# A minibinder against a DUF4326 protein

Target, a DUF4326 domain-containing protein from Hyphomicrobiales: MNDAPRPVRLRLSRAKGFNLQECARSVNGLPAVNCARPGPFGNPFVIGEKPAWPFTEFTPKRVETAEEAVALFRRALVKRAATNDASIDAIVSLRGKNLACWCAMGEPCHADVLLELANLPICEEVAP

Starting minibinder: QPPISFPDFLREIRSFKSSRALKAYLRSDRFRRRASQFTSEDARDYILFVTALRLRELRLAEAQ

Folding the sequences together gives this model.
């Protein structure tokens, strides 16, 4: 049996008394990271808006759907990680942590992309 | 060339023990042929990310 809890996507709430870390602890005991804008893990592709340069590289027009916003986020994130060590280190720092955003559970969310990439299996040990 | 499963392909990429060897593999016909078996955008994203992650791990280990 796998004893380690599986990190999950959490939904932020404006309800009085909501505390993200208490919510995460009650769900599975793991810490949580807020991935909503304007934080460093926020999605720069906003429904109803044209992206700002340099994200115009991925689309020059208004983002229309949540699915589109998440697909653009995935593409931009992977491209940046492939060419920028700080970007890949930032994603790795999310491993084993619950990730939160305002998106409704079951709806497309960029935090789901971060969750997936941060928690990819590492099969081979790197000798010190 | 026998076909390789996607999990085994990712495992092969992760198995390299030096950045020099991994870089040489990435330039090889073997890598090109195996990568071409997986055409979905998700698979391509995984290959790119796993490659970048393994190179980062190796460079960090080698820099000590």
């Amino acid at each position: 049996m796998n004893d380690a809890p599986r990190p999950v996507r959490l939904r932020l709430s404006r309800a009085k008394g909501f505390n993200l870390q208490e919510c995460a602890r009650s769900v599975n005991g793991l810490p949580a990271v807020n991935c909503a804008r304007p934080g460093p893990f926020g999605n720069p592709f906003v429904i109803g808006e044209k992206p700002a340069w340099p994200f115009t590289e991925f689309t020059p027009k208004r983002v229309e759907t949540a699915e589109e916003a998440v697909a653009l986020f995935r593409r931009a994130l992977v491209k940046r990680a492939a060419t920028n060590d700080a970007s890949i280190d930032a994603i790795v720092s999310l491993r084993g942590k619950n990730l939160a955003c305002w998106c409704a559970m079951g709806e497309p969310c960029h935090a789901d992309v971060l969750l997936e990439l941060a928690n990819l299996p590492i099969c081979e040990e790197v000798a010190p | 060339q026998p076909p390789i499963s996607f999990p085994d392909f990712l495992r092969e990429i992760r198995s390299f023990k030096s950045s020099r060897a991994l870089k040489a593999y990435l330039r090889s016909d073997r890598f090109r042929r195996r990568a071409s078996q997986f055409t979905s955008e998700d698979a391509r994203d995984y290959i790119l990310f796993v490659t970048a992650l393994r190179l980062r791990e190796l460079r960090l280990a080698e820099a000590q």

## The site

The target presents a hydrophobic patch (Val78, Ala81, Ala82, Ile88, Ile91, Leu117), with basic Arg74, Arg75 and Lys79 at one end and acidic Asp85 and Asp89 at the other. The binder lays helix 4 across it, while helix 1 reaches a loop around Cys123. Throughout, residues numbered up to 64 are the binder's and higher numbers are the target's.

Every structure and outcome here is computed, and none is measured. Each round mutates the baseline, the best design so far.

## Helix 4 and the hydrophobic patch

Round 1 is Asp42→Gln/Tyr46→Leu/Leu53→Ile. Asp42 forms a salt bridge with Arg74, Tyr46 hydrogen-bonds to Glu116 and lies against Leu117, and Leu53 touches Ile88 and Ile122. Predicted affinity falls sharply, and no reliable placement emerges. Losing polar anchors while adding a β-branched residue to the helix may be too much at once.

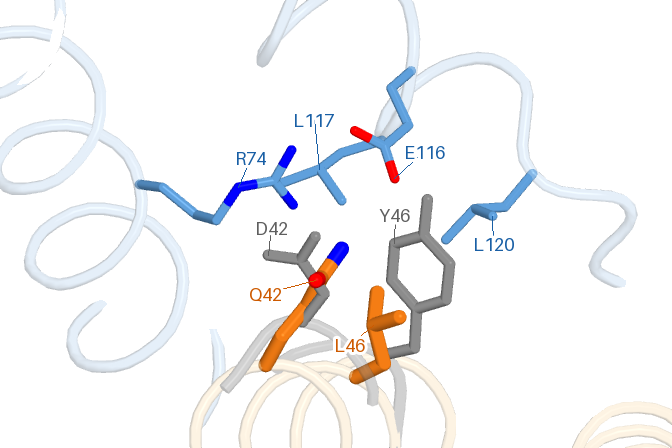
Tyr46→Leu and Asp42→Gln near Arg74, Glu116 and Leu117, with old side chains gray, new ones orange and target residues blue. Only one of the repeated predictions is pictured each time, with dashes for its possible hydrogen bonds; the text counts only contacts that most of the models share.

Round 2 is Pro2→Asp/Phe49→Met/Ala61→Glu. Phe49 sits among Ala81, Ile88, Ile91, Leu117 and Leu120; loop residue Pro2 has no lasting contact, and Ala61 grazes Val126. Relative to the baseline, this is predicted to be a poorer binder. The binder shifts, and Met49 gains Val78 but misses Ile88 and Leu120. Reduced packing could contribute, as could the added acids.

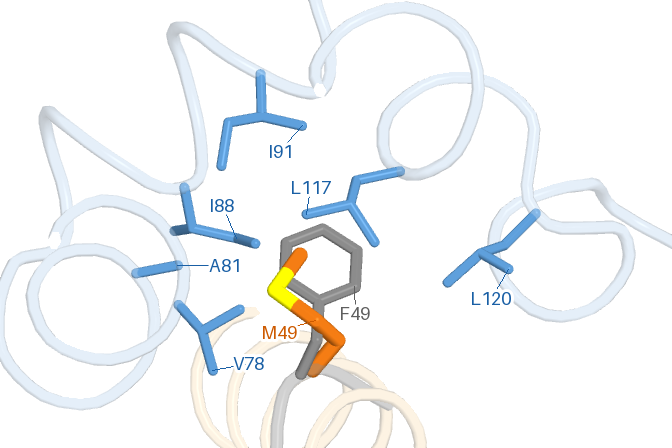
Phe49→Met among Val78, Ala81, Ile88, Ile91, Leu117 and Leu120.

Round 3, Arg14→Asn/Phe49→Leu, replaces the same ring and the helix 1 arginine resting on Cys123. The variant is expected to be far less able to bind, and its position is unresolved. Both side chains shrink, plausibly loosening two parts of the interface together.

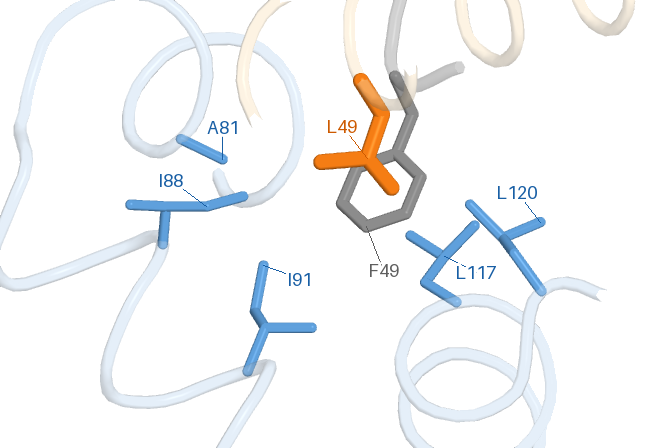
Phe49→Leu with Ala81, Ile88, Ile91, Leu117 and Leu120.

Round 4 is Asp45→Val/Leu53→Phe. Asp45 lies against Arg74 and Val78, and Leu53 against Ile88 and Ile122. In silico, this looks like a major downgrade, with no dependable docking. Valine is a poor helix former, and phenylalanine may crowd the leucine's space.

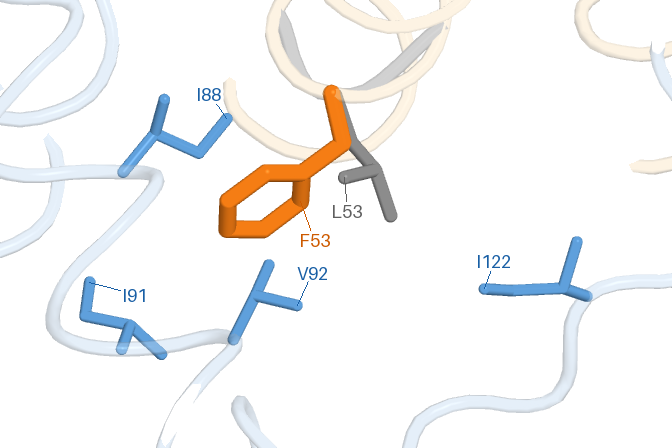
Leu53→Phe, laid onto the earlier pose, near Ile88, Ile91, Val92 and Ile122.

## The edges of the patch

Round 5 is Glu41→Ser/Ala61→Arg. Glu41 pairs with Arg75, while Ala61 only skims Val126. Predicted affinity stays about level, so the baseline stands. Neither new residue holds a contact, but the binder shifts: Asp42 takes over Arg75, and Arg14 hydrogen-bonds to the Pro121 backbone. These gains may offset losses, including Tyr46's bond to Glu116.

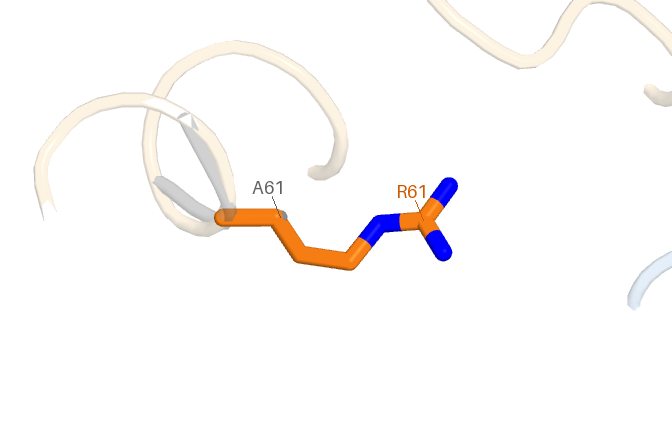
Ala61→Arg, with the old binder laid onto the new pose and no target residue close enough to draw.

Round 6 is Arg14→Glu/Val50→Ser/Arg59→Gln. Arg14 rests on Cys123, Val50 brushes Leu120, and Arg59 pairs with Asp85. The model makes this a much poorer binder than the baseline and cannot place it reliably. Glutamate near the target's Glu125 might be repelled, and serine may weaken helix 4.

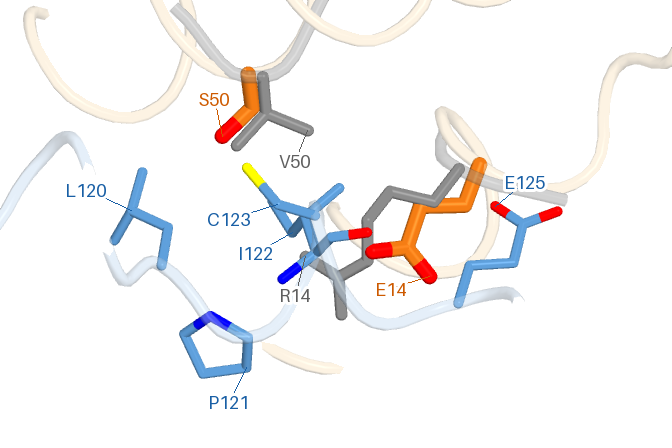
Arg14→Glu and Val50→Ser beside Leu120, Pro121, Ile122, Cys123 and Glu125.

Round 7, Asp45→Trp/Leu53→Lys, alters the residues touching Arg74/Val78 and Ile88/Ile122, respectively. This variant is expected to bind far less well, and no convincing complex forms. Tryptophan may be too bulky here, and lysine would bring a charge against hydrophobic surface.

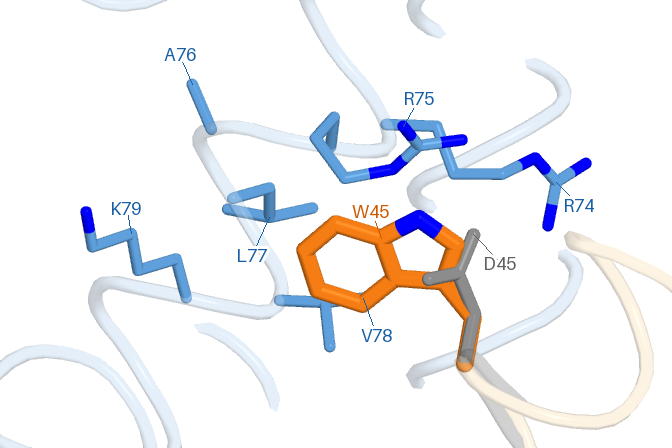
Asp45→Trp, laid onto the earlier pose, near Arg74, Arg75, Val78 and Lys79.

Round 8 is Arg14→Lys/Arg54→Ala. Arg14 contacts Cys123, and Arg54 lightly touches Glu124, Glu125 and Val126. Computationally, it looks like a steep downgrade, again with uncertain placement. Such sparse contacts hardly explain it, though removing a positive charge near the glutamates could matter.

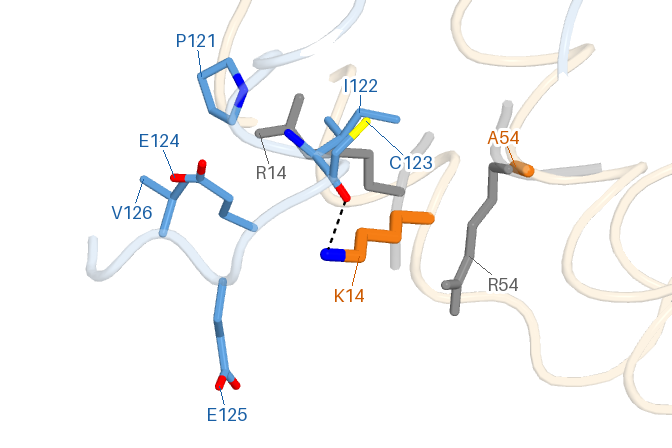
Arg14→Lys and Arg54→Ala along the target stretch from Pro121 to Val126.

## The charged ends of the site

Round 9 is Arg56→Lys/Arg59→Gln. Both arginines form salt bridges with Asp85, and Arg56 also reaches Asp89 and Ile88. Predicted affinity rises, and this becomes the baseline. Lys56 keeps Ile88 and Asp89, while Gln59 has no lasting contact. The binder shifts, pairing Glu41 with Lys79 and Asp42 with Arg75, and bonding Arg14 to the Pro121 backbone. Giving up Asp85 may permit better seating, although round 5 gained some of these contacts without benefit.

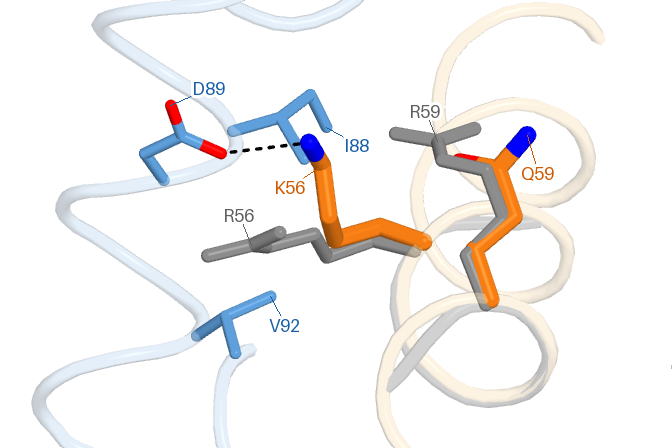
Arg56→Lys and Arg59→Gln with Ile88, Asp89 and Val92, the old binder laid onto the new pose.

Round 10 is Glu41→Asp/Ala52→Arg. Glu41 now pairs with Lys79, and little Ala52 touches Ile88. Relative to the baseline, the result is a better predicted binder, and both mutations carry forward. Asp41 loses its contact, but Arg52 lies along Ala82, Thr83 and Ile88, hydrogen-bonds to the Ala81 backbone and forms a salt bridge with Asp85. Arginine's long stem and charged tip suit this mixed surface and may explain the gain, though the mutation is never tested alone.

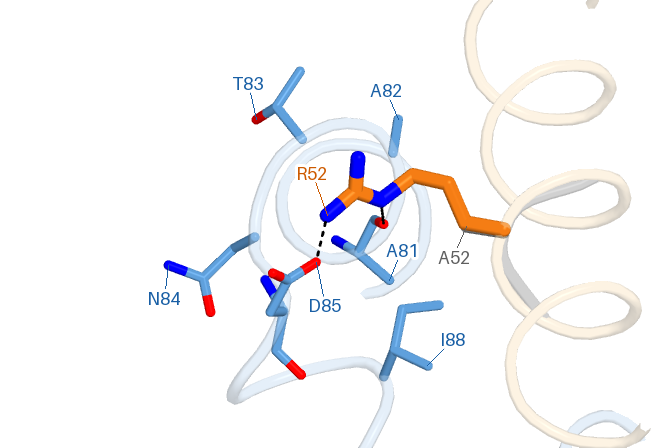
Ala52→Arg beside Ala81, Ala82, Thr83, Asp85 and Ile88.

## The middle of helix 4

Round 11 is Asp45→Glu/Phe49→Leu. Asp45 touches Lys79, and Phe49 contacts Ala81, Ile88, Ile91 and Leu117. The variant is expected to be less able to bind. Glu45 adds Ala82, while Leu49 gains Val78 but loses both isoleucines, and Asp42 lets go of Arg75. Leucine may fill the patch less well, or the lost salt bridge may be the cost.

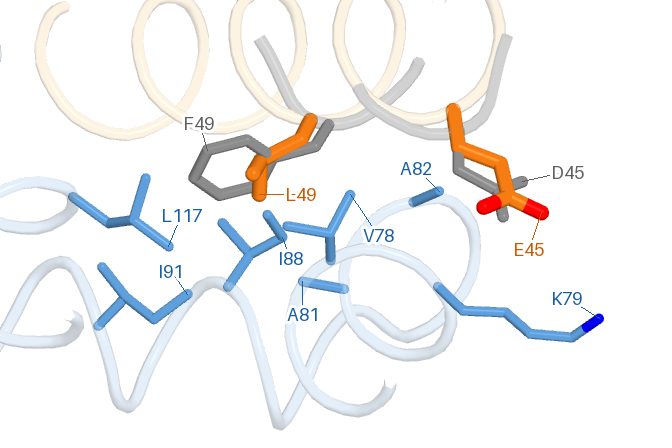
Phe49→Leu and Asp45→Glu with Val78, Lys79, Ala82, Ile88, Ile91 and Leu117.

Round 12, Asp45→Asn/Tyr46→Glu/Phe49→Met, changes those same residues plus Tyr46, which now rests on Val78. In silico it looks like a wash and is not kept. Asn45 spans Val78, Lys79 and Ala82, Met49 contacts Val78, Ala81 and Leu117, and Leu53 picks up Ile88 and Ile91. Glu46 scarcely reaches Val78, perhaps cancelling gains elsewhere.

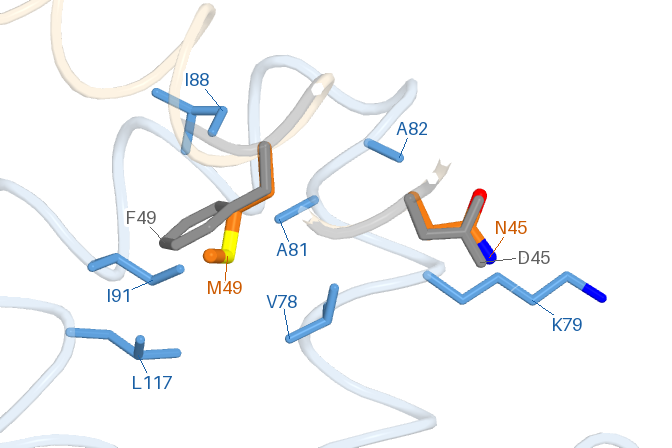
Phe49→Met and Asp45→Asn near Val78, Lys79, Ala81, Ala82 and Leu117.

Round 13 is Asp45→Ser/Arg52→His, replacing a contact with Lys79 and the arginine that reaches Ala81 and Asp85. Predicted affinity is essentially flat, leaving the baseline in place. Ser45 makes only glancing contact, but His52 hydrogen-bonds to Asp85 and the backbones of Ala81 and Ala82. Hydrogen bonding seems able to substitute for the salt bridge.

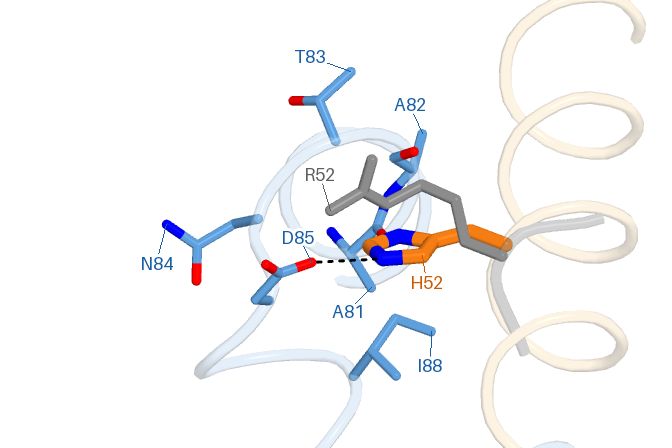
Arg52→His beside Ala81, Ala82, Thr83, Asn84, Asp85 and Ile88.

Round 14, Tyr46→Trp/Phe49→Trp, enlarges the ring on Val78 and the ring in the middle of the patch. This is predicted to bind far more poorly than the baseline, with no trustworthy docking. Two indoles a helical turn apart probably exceed the available room.

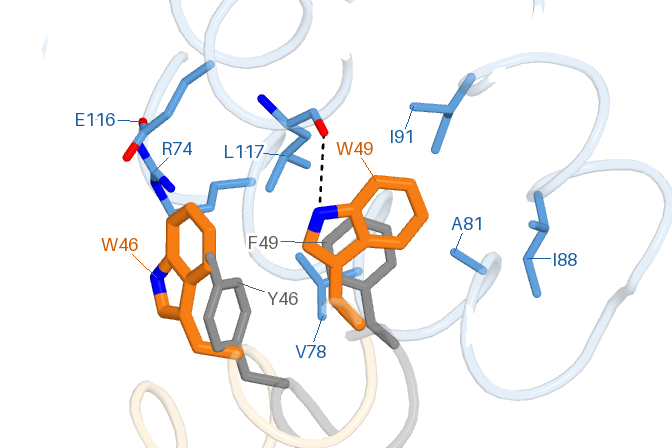
Phe49→Trp and Tyr46→Trp near Val78, Ala81, Ile88, Ile91, Glu116 and Leu117.

Round 15 is Pro3→Arg/Asp45→Asn/Phe49→Met. Loop residue Pro3 makes no lasting contact, Asp45 touches Lys79, and Phe49 occupies the patch. The variant is expected to be better able to bind and becomes the baseline. Asn45, Met49 and Leu53 pack as in round 12, while the retained Tyr46 adds Leu117. Keeping tyrosine may make the difference, although Arg3, still without contact, could act indirectly. Given round 2, methionine's value apparently depends on its surroundings.

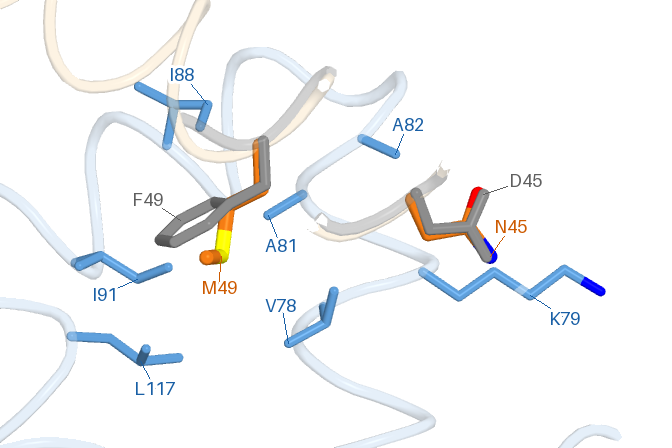
Phe49→Met and Asp45→Asn with Val78, Lys79, Ala81, Ala82, Ile88, Ile91 and Leu117.

Round 16 is Leu53→Tyr/Glu57→Met. Leu53 sits against Ile88 and Ile91, and Glu57 grazes Arg95 and Ile122. The computed result is a large downgrade. The binder docks differently, with Tyr53 hydrogen-bonding to Arg95 and Met57 taking over Val78, Ala81 and Leu117. Tyrosine may not fit the old arrangement, and new contacts need not mean a better one.

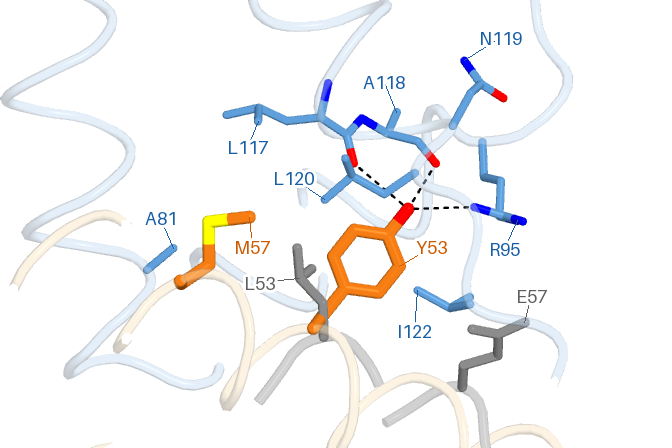
Leu53→Tyr and Glu57→Met with Ala81, Arg95, Leu117, Ala118 and Ile122.

## Helix 1 and the target's loops

Round 17 is Arg14→Lys/Arg52→Phe. Arg14 hydrogen-bonds to the Pro121 backbone; Arg52 bonds to the Ala81 and Thr83 backbones and pairs with Asp85. Predicted affinity drops steeply. Lys14 only brushes Pro121, and Phe52 keeps just its packing on Ala82 and Ile88. Unlike histidine, phenylalanine cannot donate side-chain hydrogen bonds, a likely part of the loss.

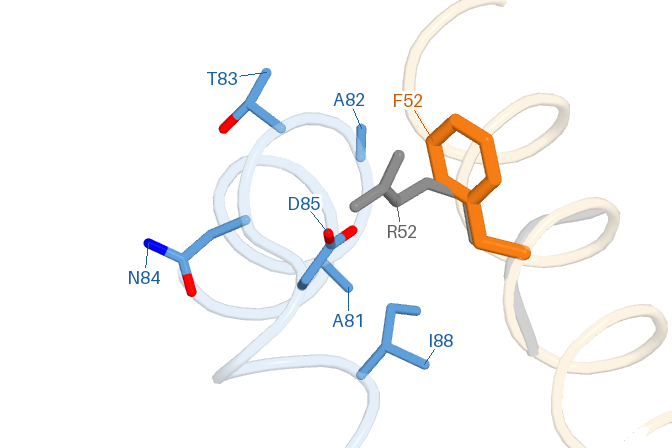
Arg52→Phe beside Ala81, Ala82, Thr83, Asp85 and Ile88.

Round 18, Arg14→Val/Asp42→Ala, removes the bond to Pro121 and the salt bridge with Arg75. Relative to the baseline, the binder is predicted to be roughly equivalent, and it is not kept. It shifts: Val14 skims Ile122, Ala42 meets Val126, and Phe6 and Pro7 settle on the target's tail. That packing may compensate, so Arg14 is not always essential.

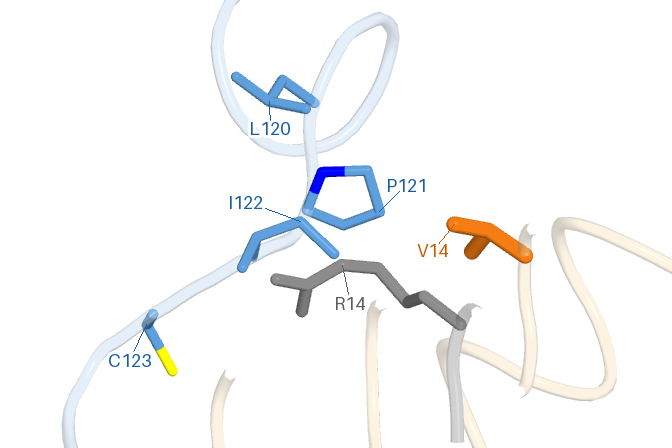
Arg14→Val near Leu120, Pro121, Ile122 and Cys123.

## The whole interface

The best design comes from round 15 and carries Pro3→Arg/Glu41→Asp/Asp45→Asn/Phe49→Met/Ala52→Arg/Arg56→Lys/Arg59→Gln. It is predicted to bind far better than the starting design, with a confidently modelled interface.

Final sequence: QPRISFPDFLREIRSFKSSRALKAYLRSDRFRRRASQFTSDDARNYILMVTRLRLKELQLAEAQ

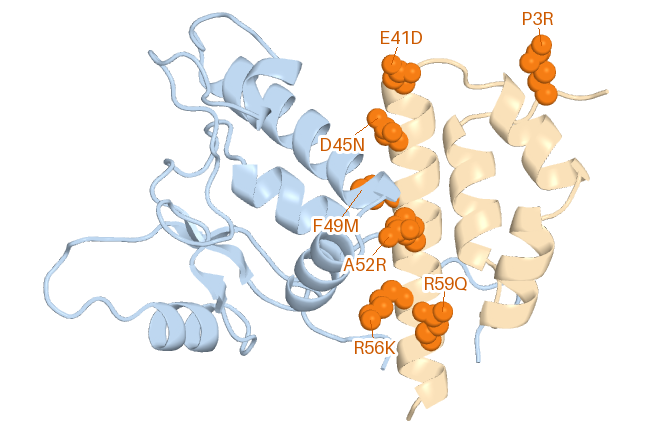
The final complex, with the target pale blue, the binder pale orange and side chains that differ from the start as orange spheres.

## What this target wants

The predictions favor a helix with moderately sized hydrophobic residues at its center: Met49 over Val78, Ala81 and Leu117, and Leu53 against Ile88 and Ile91. Beside them, Tyr46 covers Val78 and Leu117, Leu48 meets Ala82, and a compact polar residue such as Asn45 lies against Lys79.

At the acidic end, they favor a hydrogen-bond donor at position 52, arginine or histidine, reaching Asp85 and the neighboring backbone, with Lys56 pairing with Asp89. Asp42 with Arg75 and Arg14 with Pro121 secure the edges, though a shifted binder can manage without them. The starting salt bridges from positions 41 and 59 appear dispensable.

The predictions disfavor variants that replace Leu53, put tryptophan at 45, 46 or 49, put leucine or Phe52 in place of the residues favored at 49 and 52, or substitute asparagine, glutamate or lysine for Arg14. Because these mutations always come with others, each warning is provisional.